Side-chain replacements in a nanobody against a Myxococcales glutaredoxin

The surface that this nanobody (VHH) was modelled to cover, on a glutaredoxin from Myxococcales, spanned helices and neighbouring loops and mixed aromatic, aliphatic and positively charged side chains.

Target sequence: MSASIVVYRTRFCPYCIRANFLLKGKGVPFEEIDVSGDLERRAWLREATGQHTVPQIFINDRSIGGYSELSALDRSGQLDRLLAEEPQR

Starting binder: EVQLVESGGGLVQPGGSLTLSCAASGFISSIDMTAWYRQAPGKKRELVAGIDNDGFIIYMDSVKGRFTISRDNAKNSVYLQMNSLRAEDTAVYYCAALIRSPDDPDDDRDYWGQGTLVTVSS

Co-folded model of the target and the binder:
């Protein structure tokens, strides 16, 4: 059992590429959802996160924010602890 | 607006080497990441390597240790040194300039060269 990870992104987004590389380096499965041109999904993201930028990263259904927030969690070691938690059902 | 010109593709034997070049012009100060993508017949275009303004470098797993991406800021150029080439590396290689819009994430922009063919064959 592993953390549930979902990344909302667009195809050629530079920070989405960085986030992808970071998560691949952790060796954990994650889902990516391409929201290019998806006005409904982007409106949902703005409501859910208060932000309209990509990437938007959710771990165990909690909004982490974008690449800057993910990277900070990684540098502090907190990301590894979060990834070890079981998803809330 | 960014213009990209690739060069260096060609026919090479397995185990051989090629250097691809990508010269950028126009509004190059707006580029966040310059990347090489490739597309083999019947496959989706895939990221091969990327380099950003801070020197952050990404490689796809299958090319790590064989390919090296580098940048020459004086010439506004990015290079892909390809060593130990194999048949699976045969593809059209594209240079891409990837630009983040700080005001509107739907206005991120990507600019592409025409592509350069690399064929690895005996």
């Amino acid at each position: 059992m592993s953390a549930s990870i979902v990344v909302y992104r667009t195809r050629f987004c530079p920070y989405c590429i960085r986030a992808n590389f970071l998560l691949k380096g952790k060796g954990v499965p994650f889902e990516e959802i391409d929201v290019s041109g998806d006005l409904e999904r982007r409106a949902w993201l703005r409501e859910a996160t208060g932000q309209h930028t990509v990437p938007q990263i959710f771990i165990n259904d909690r909004s982490i924010g974008g690449y800057s927030e993910l990277s900070a969690l990684d540098r502090s070691g907190q990301l590894d602890r979060l990834l070890a938690e079981e998803p809330q059902r | 607006e960014v213009q990209l010109v690739e060069s260096g593709g060609g026919l090479v034997q397995p185990g051989g080497s090629l250097t691809l070049s990508c010269a950028a012009s126009g509004f190059i100060s707006s580029i966040d990441m310059t990347a090489w993508y490739r597309q083999a017949p019947g496959k989706k275009r895939e990221l091969v390597a990327g380099i950003d303004n801070d020197g952050f470098i990404i490689y796809m797993d299958s090319v790590k240790g064989r390919f090296t991406i580098s940048r020459d800021n004086a010439k506004n150029s990015v290079y892909l040194q390809m060593n130990s080439l194999r048949a699976e590396d045969t593809a059209v290689y594209y240079c891409a300039a990837l630009i983040r819009s700080p005001d509107d994430p739907d206005d991120d922009r990507d600019y592409w060269g025409q592509g350069t063919l690399v064929t690895v064959s005996s």

Numbering runs sequentially along each chain and follows no antibody scheme. All structures and outcomes here were predicted by computation, and none was checked by experiment. Each candidate was built on and compared with the baseline, the best design up to that point.

In the candidate carrying I58Y, D106W and A110 in place of aspartate (D110A), predicted recognition of the target was far better than in the start. In the binder's CDR3 loop, Asp106 had formed a salt bridge with target Arg42. Trp106 instead lay against target Val35, Arg42, Leu45, His52 and Val54 and hydrogen-bonded to the His52 backbone, a setting that plausibly suited a large ring with a hydrogen-bond donor. Binder Tyr58 touched target Arg18 as well as Phe21, and Ala110 stayed on target Phe12 without carrying a charge. The three replacements, whose shares could not be separated, entered the baseline.

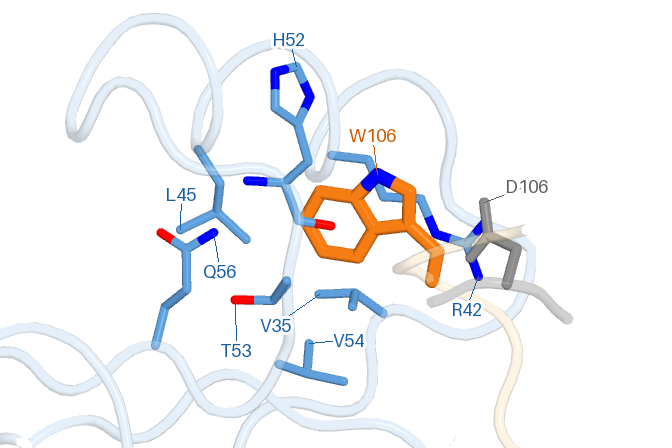
D106W near target Val35, Arg42, Leu45, His52 and Val54, with the old side chain gray, the new one orange and target residues blue. Here and below, any dashes link polar atoms that lie close in one sampled model; the text goes by what most predictions agree on, which may be fewer bonds.

The predicted consequence of Y58V and D108Y was stronger binding. In CDR3, Asp108 had hydrogen-bonded to target Thr10 and the Phe12 backbone. Tyr108 gave up those bonds but covered target Pro14 along with Phe12 and Cys13, perhaps a better match for this nonpolar stretch. In CDR2, Val58 still reached target Phe21. Both replacements were kept.

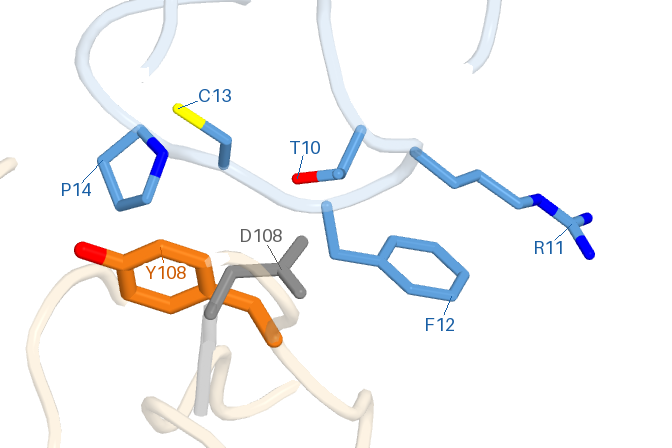
D108Y beside target Thr10, Phe12, Cys13 and Pro14.

With I28T, D54E, Y59R and D107L, the binder was expected to hold the target more tightly. In CDR2, the longer Glu54 kept the salt bridge to target Arg18 and added a hydrogen bond to Tyr15. Binder Leu107 traded polar bonds with target Ser36 and Arg42 for packing against Thr10 and Ser36. Either change may have helped, whereas binder positions 28 and 59 had little or no contact. All four joined the baseline.

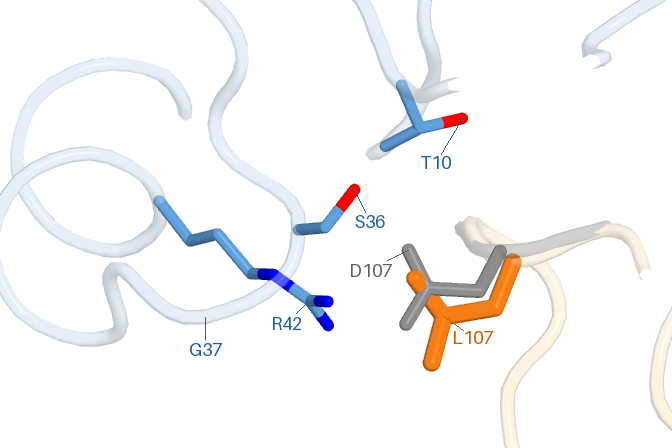
D107L with target Thr10, Ser36 and Arg42.

In the F56L, V58I, W106F and L107D candidate, computed recognition was far poorer. Binder Phe106 packed only against target His52 and Thr53, and Asp107 merely grazed the surface that leucine had covered. Leu56 and Ile58 stayed in contact, but binder Glu54 lost both its bonds. The losses thus involved two loops, and the baseline stood.

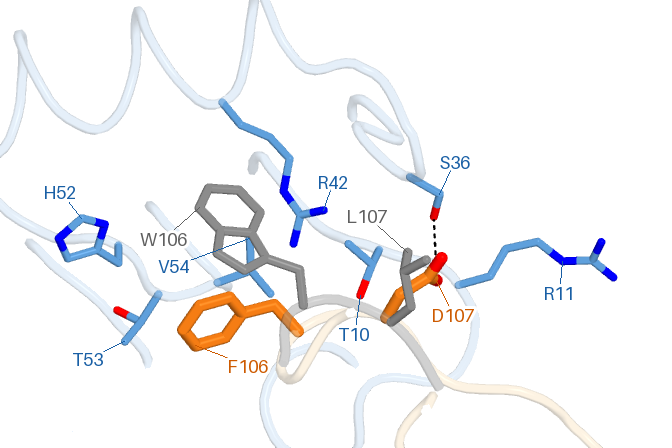
W106F and L107D near target Thr10, Ser36, Arg42 and His52.

The modelled result of W106L, L107I and A110F was greatly weakened binding, and they were dropped. All three original CDR3 residues had rested against the target. The new complex could not be placed reliably, so no contacts could explain the decline.

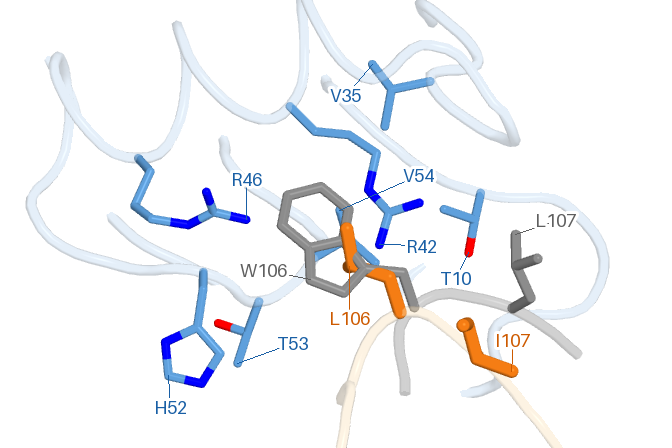
W106L and L107I with target Thr10, Val35, Arg42 and His52.

Given D32A, N53S and R59Y, the nanobody was predicted to bind about as tightly as the baseline, which was retained. Before and after, binder position 32 only brushed target Pro14, position 59 only brushed target Phe21, and position 53 had no lasting partner. Such peripheral side chains apparently mattered little.

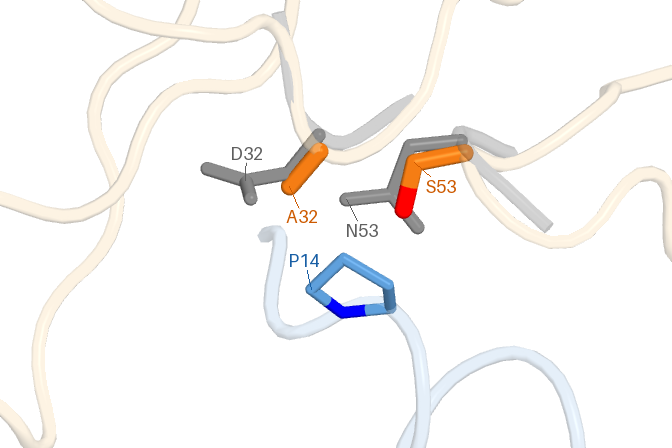
D32A and N53S with target Pro14.

For V58I, R59Y, W106F and A110V, modelled recognition fell below the baseline's, and none was kept. Binder Phe106 lost the tryptophan's contacts with target Val35 and Leu45 and its hydrogen bond to His52, as might be expected of a smaller ring without a donor. Binder Ile58 also shifted from target Arg18 to Ile17, while Val110 remained on target Phe12.

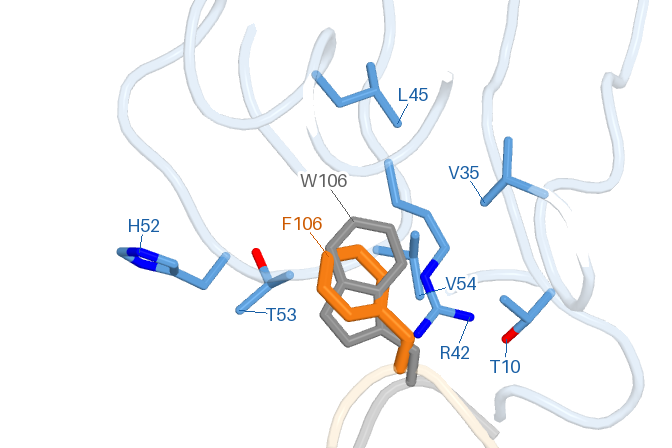
W106F among target Val35, Arg42, Leu45 and His52.

The expected effect of D32E, F56Y and Y108L was weaker binding, leaving the baseline unchanged. Binder Leu108 kept target Phe12 and Pro14 but no longer reached Cys13, a possible cost of removing the ring. Binder Tyr56 gained a hydrogen bond to target Tyr67, and Glu32 stayed marginal. An added bond did not guarantee a better candidate.

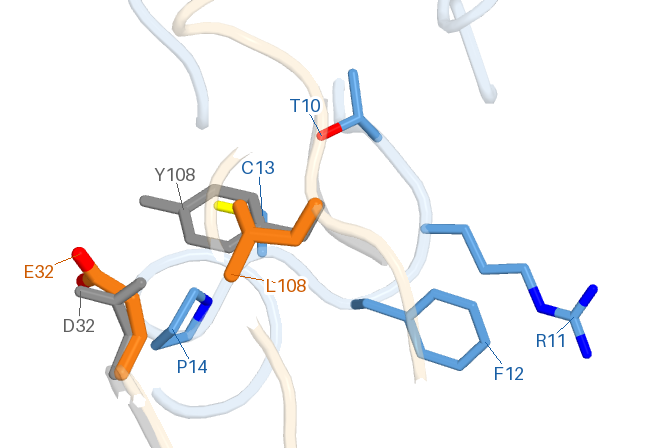
Y108L and D32E near target Phe12, Cys13 and Pro14.

With V58F, R59W, L107H and R109I, the binder was computed to hold more loosely and was set aside. Its new rings at 58 and 59 both met target Phe21, but framework Leu47 lost that contact. Binder His107 let go of target Thr10 and Ser36, and position 109 lost its faint touch on target Phe12. The added bulk seemingly did not repay these losses.

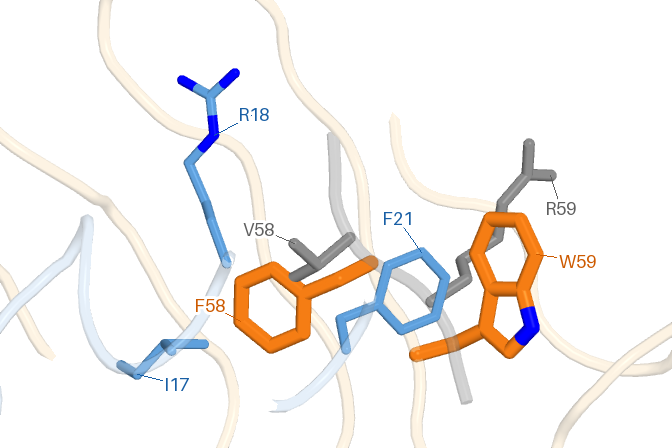
V58F and R59W beside target Ile17, Arg18 and Phe21.

In the R59Y, L98R and R109D candidate, predicted recognition was much poorer, so the baseline remained. Binder Arg98 lay against target Phe12 as leucine had, but framework Trp112 lost its hold on that ring. A charge within this hydrophobic cluster was a plausible cause, although Asp109, now out of contact, also reversed a charge in CDR3.

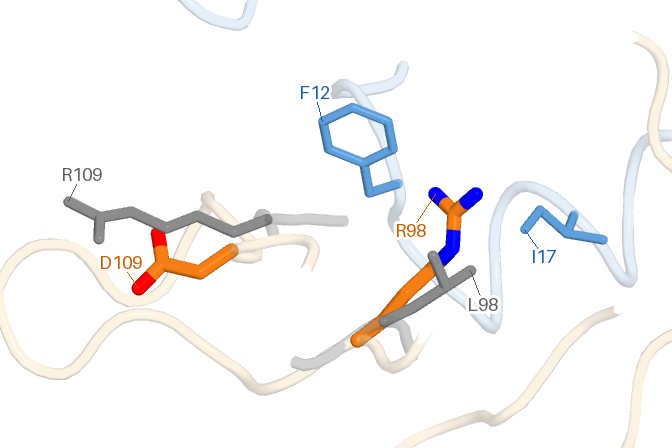
L98R and R109D with target Phe12 and Ile17.

The computed consequence of E54A and W106F was weakened binding, and neither went forward. Binder Ala54 could make neither the hydrogen bond to target Tyr15 nor the salt bridge to Arg18. Phe106 again missed target Val35, Leu45 and the His52 backbone bond. Either loss could have contributed.

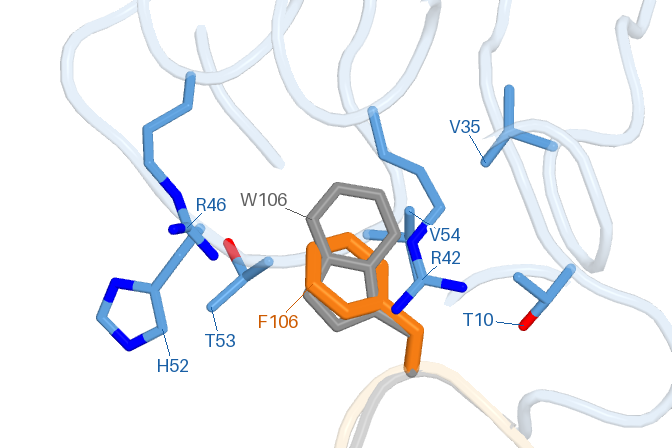
W106F near target Val35, Arg42, His52 and Val54.

Carrying D52E, F56D and R59I, the nanobody was modelled as binding more loosely and was not adopted. Its Glu52 preserved a salt bridge to target Arg18 and Asp56 added another, yet Glu54 lost its bonds to target Tyr15 and Arg18, and binder Met33 left target Ile17. Three carboxylates may have been competing for one arginine.

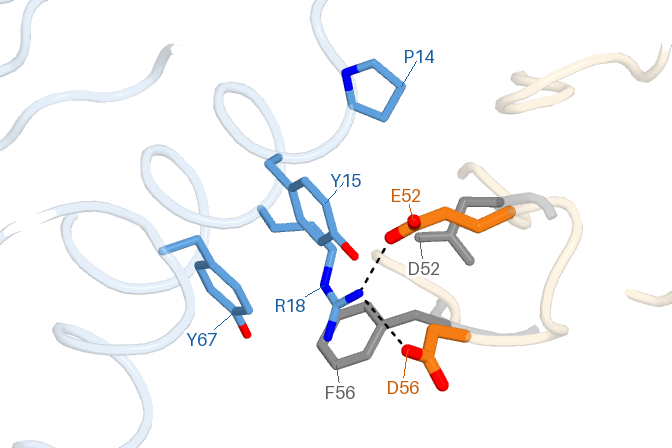
D52E and F56D around target Tyr15, Arg18 and Tyr67.

In the T28I, D32A, R59Y and R109H candidate, predicted recognition roughly equalled that of the baseline, which stayed in place. Binder position 28 remained out of contact, and the other three still only skimmed the target. Binder Val58 lost its contact with target Arg18 at no evident cost.

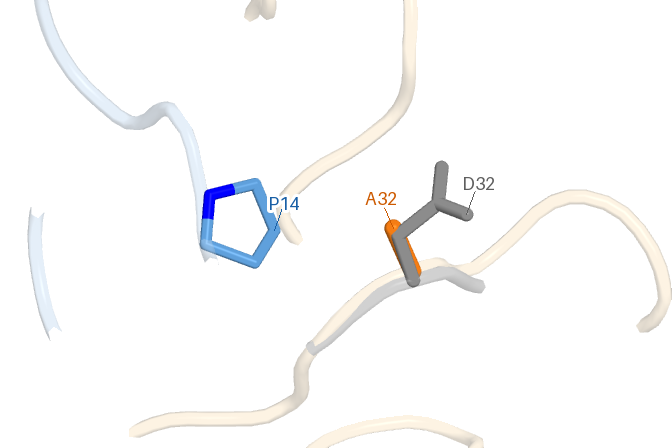
D32A beside target Pro14.

The predicted result of D52I, R59H, D104G and A110V was much weaker binding, and the set was discarded. Two salt bridges disappeared, from binder Asp52 to target Arg18 and from binder Asp104 to target Arg42. Ile52 packed against target Pro14, Ile17 and Arg18, apparently without compensating. Binder Leu107 also lost its contacts, perhaps because glycine loosened CDR3.

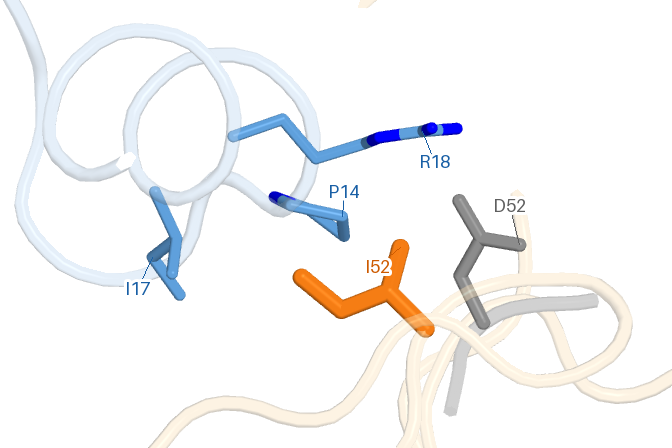
D52I with target Pro14, Ile17 and Arg18.

With D52Q, F56Q, V58Y and W106S, the binder was expected to hold far more loosely, and the baseline stood. Its Ser106 kept hydrogen bonds to target Thr10 and His52 but none of the tryptophan's packing, suggesting that those bonds were not enough. The grip on target Arg18 also thinned: binder Gln52 offered a hydrogen bond in place of a salt bridge, Gln56 scarcely reached it, and Glu54 and Tyr58 did not engage it.

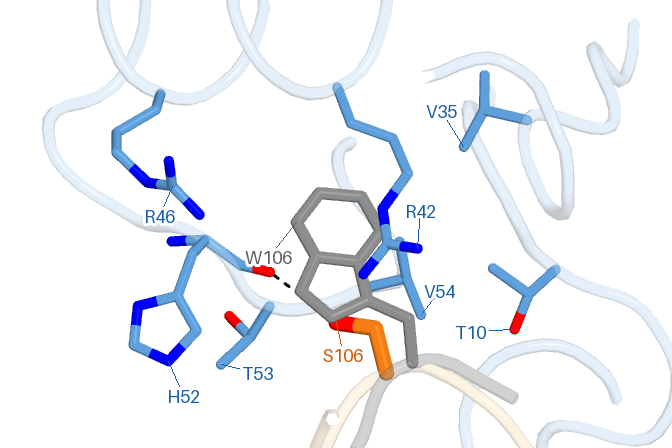
W106S near target Thr10, Val35, Arg42 and His52.

In the F56L, R59Y, W106F and A110V candidate, computed recognition was far poorer, and it was rejected. Binder Phe106 again lacked the contacts with target Val35 and Leu45 and the bond to His52. Binder Leu56 and Val110 still met target Arg18 and Phe12 respectively, so the contacts did not explain why this drop was so large.

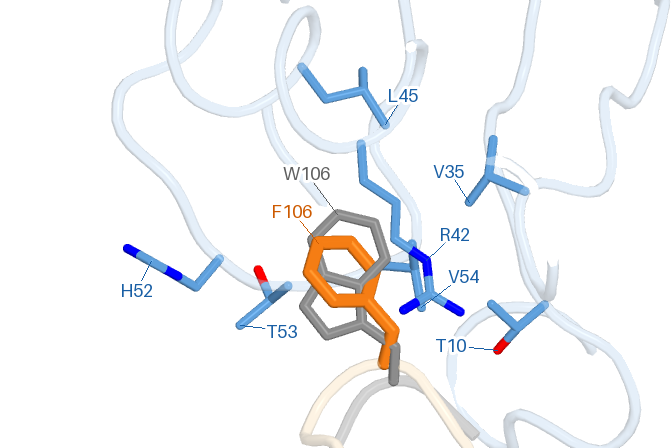
W106F with target Val35, Leu45, His52 and Thr53.

The best design overall was the third candidate, predicted to bind far better than the start. It differed from the start by I28T, D54E, I58V, Y59R, D106W, D107L, D108Y and D110A.

Final binder: EVQLVESGGGLVQPGGSLTLSCAASGFTSSIDMTAWYRQAPGKKRELVAGIDNEGFIVRMDSVKGRFTISRDNAKNSVYLQMNSLRAEDTAVYYCAALIRSPDDPWLYRAYWGQGTLVTVSS

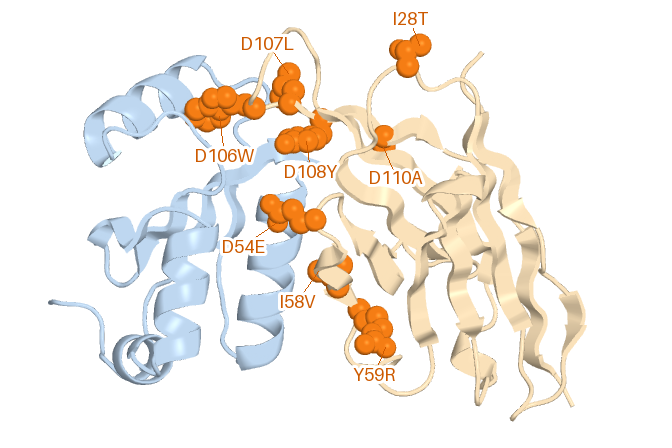
The whole final complex, with the target pale blue, the binder pale orange and side chains that differ from the start as orange spheres.

Although replacements always came in groups, the predictions favored a consistent arrangement. At binder position 106 they favored tryptophan, spanning target Val35, Arg42, Leu45, His52 and Val54, with binder Asp104 pairing with Arg42 and Leu107 alongside. Around target Phe12 to Pro14 they favored uncharged packing from binder Leu98, Tyr108, a small Ala110 and Trp112. At target Arg18 they favored binder Asp52 and Glu54 beside an aromatic Phe56, with Met33, Leu47 and Val58 covering target Ile17 and Phe21. Binder positions 28, 32, 53 and 59 appeared tolerant. The predictions went against candidates that shrank Trp106, put a charge at position 98, removed the acids facing the target's arginines, or crowded a third acid around Arg18.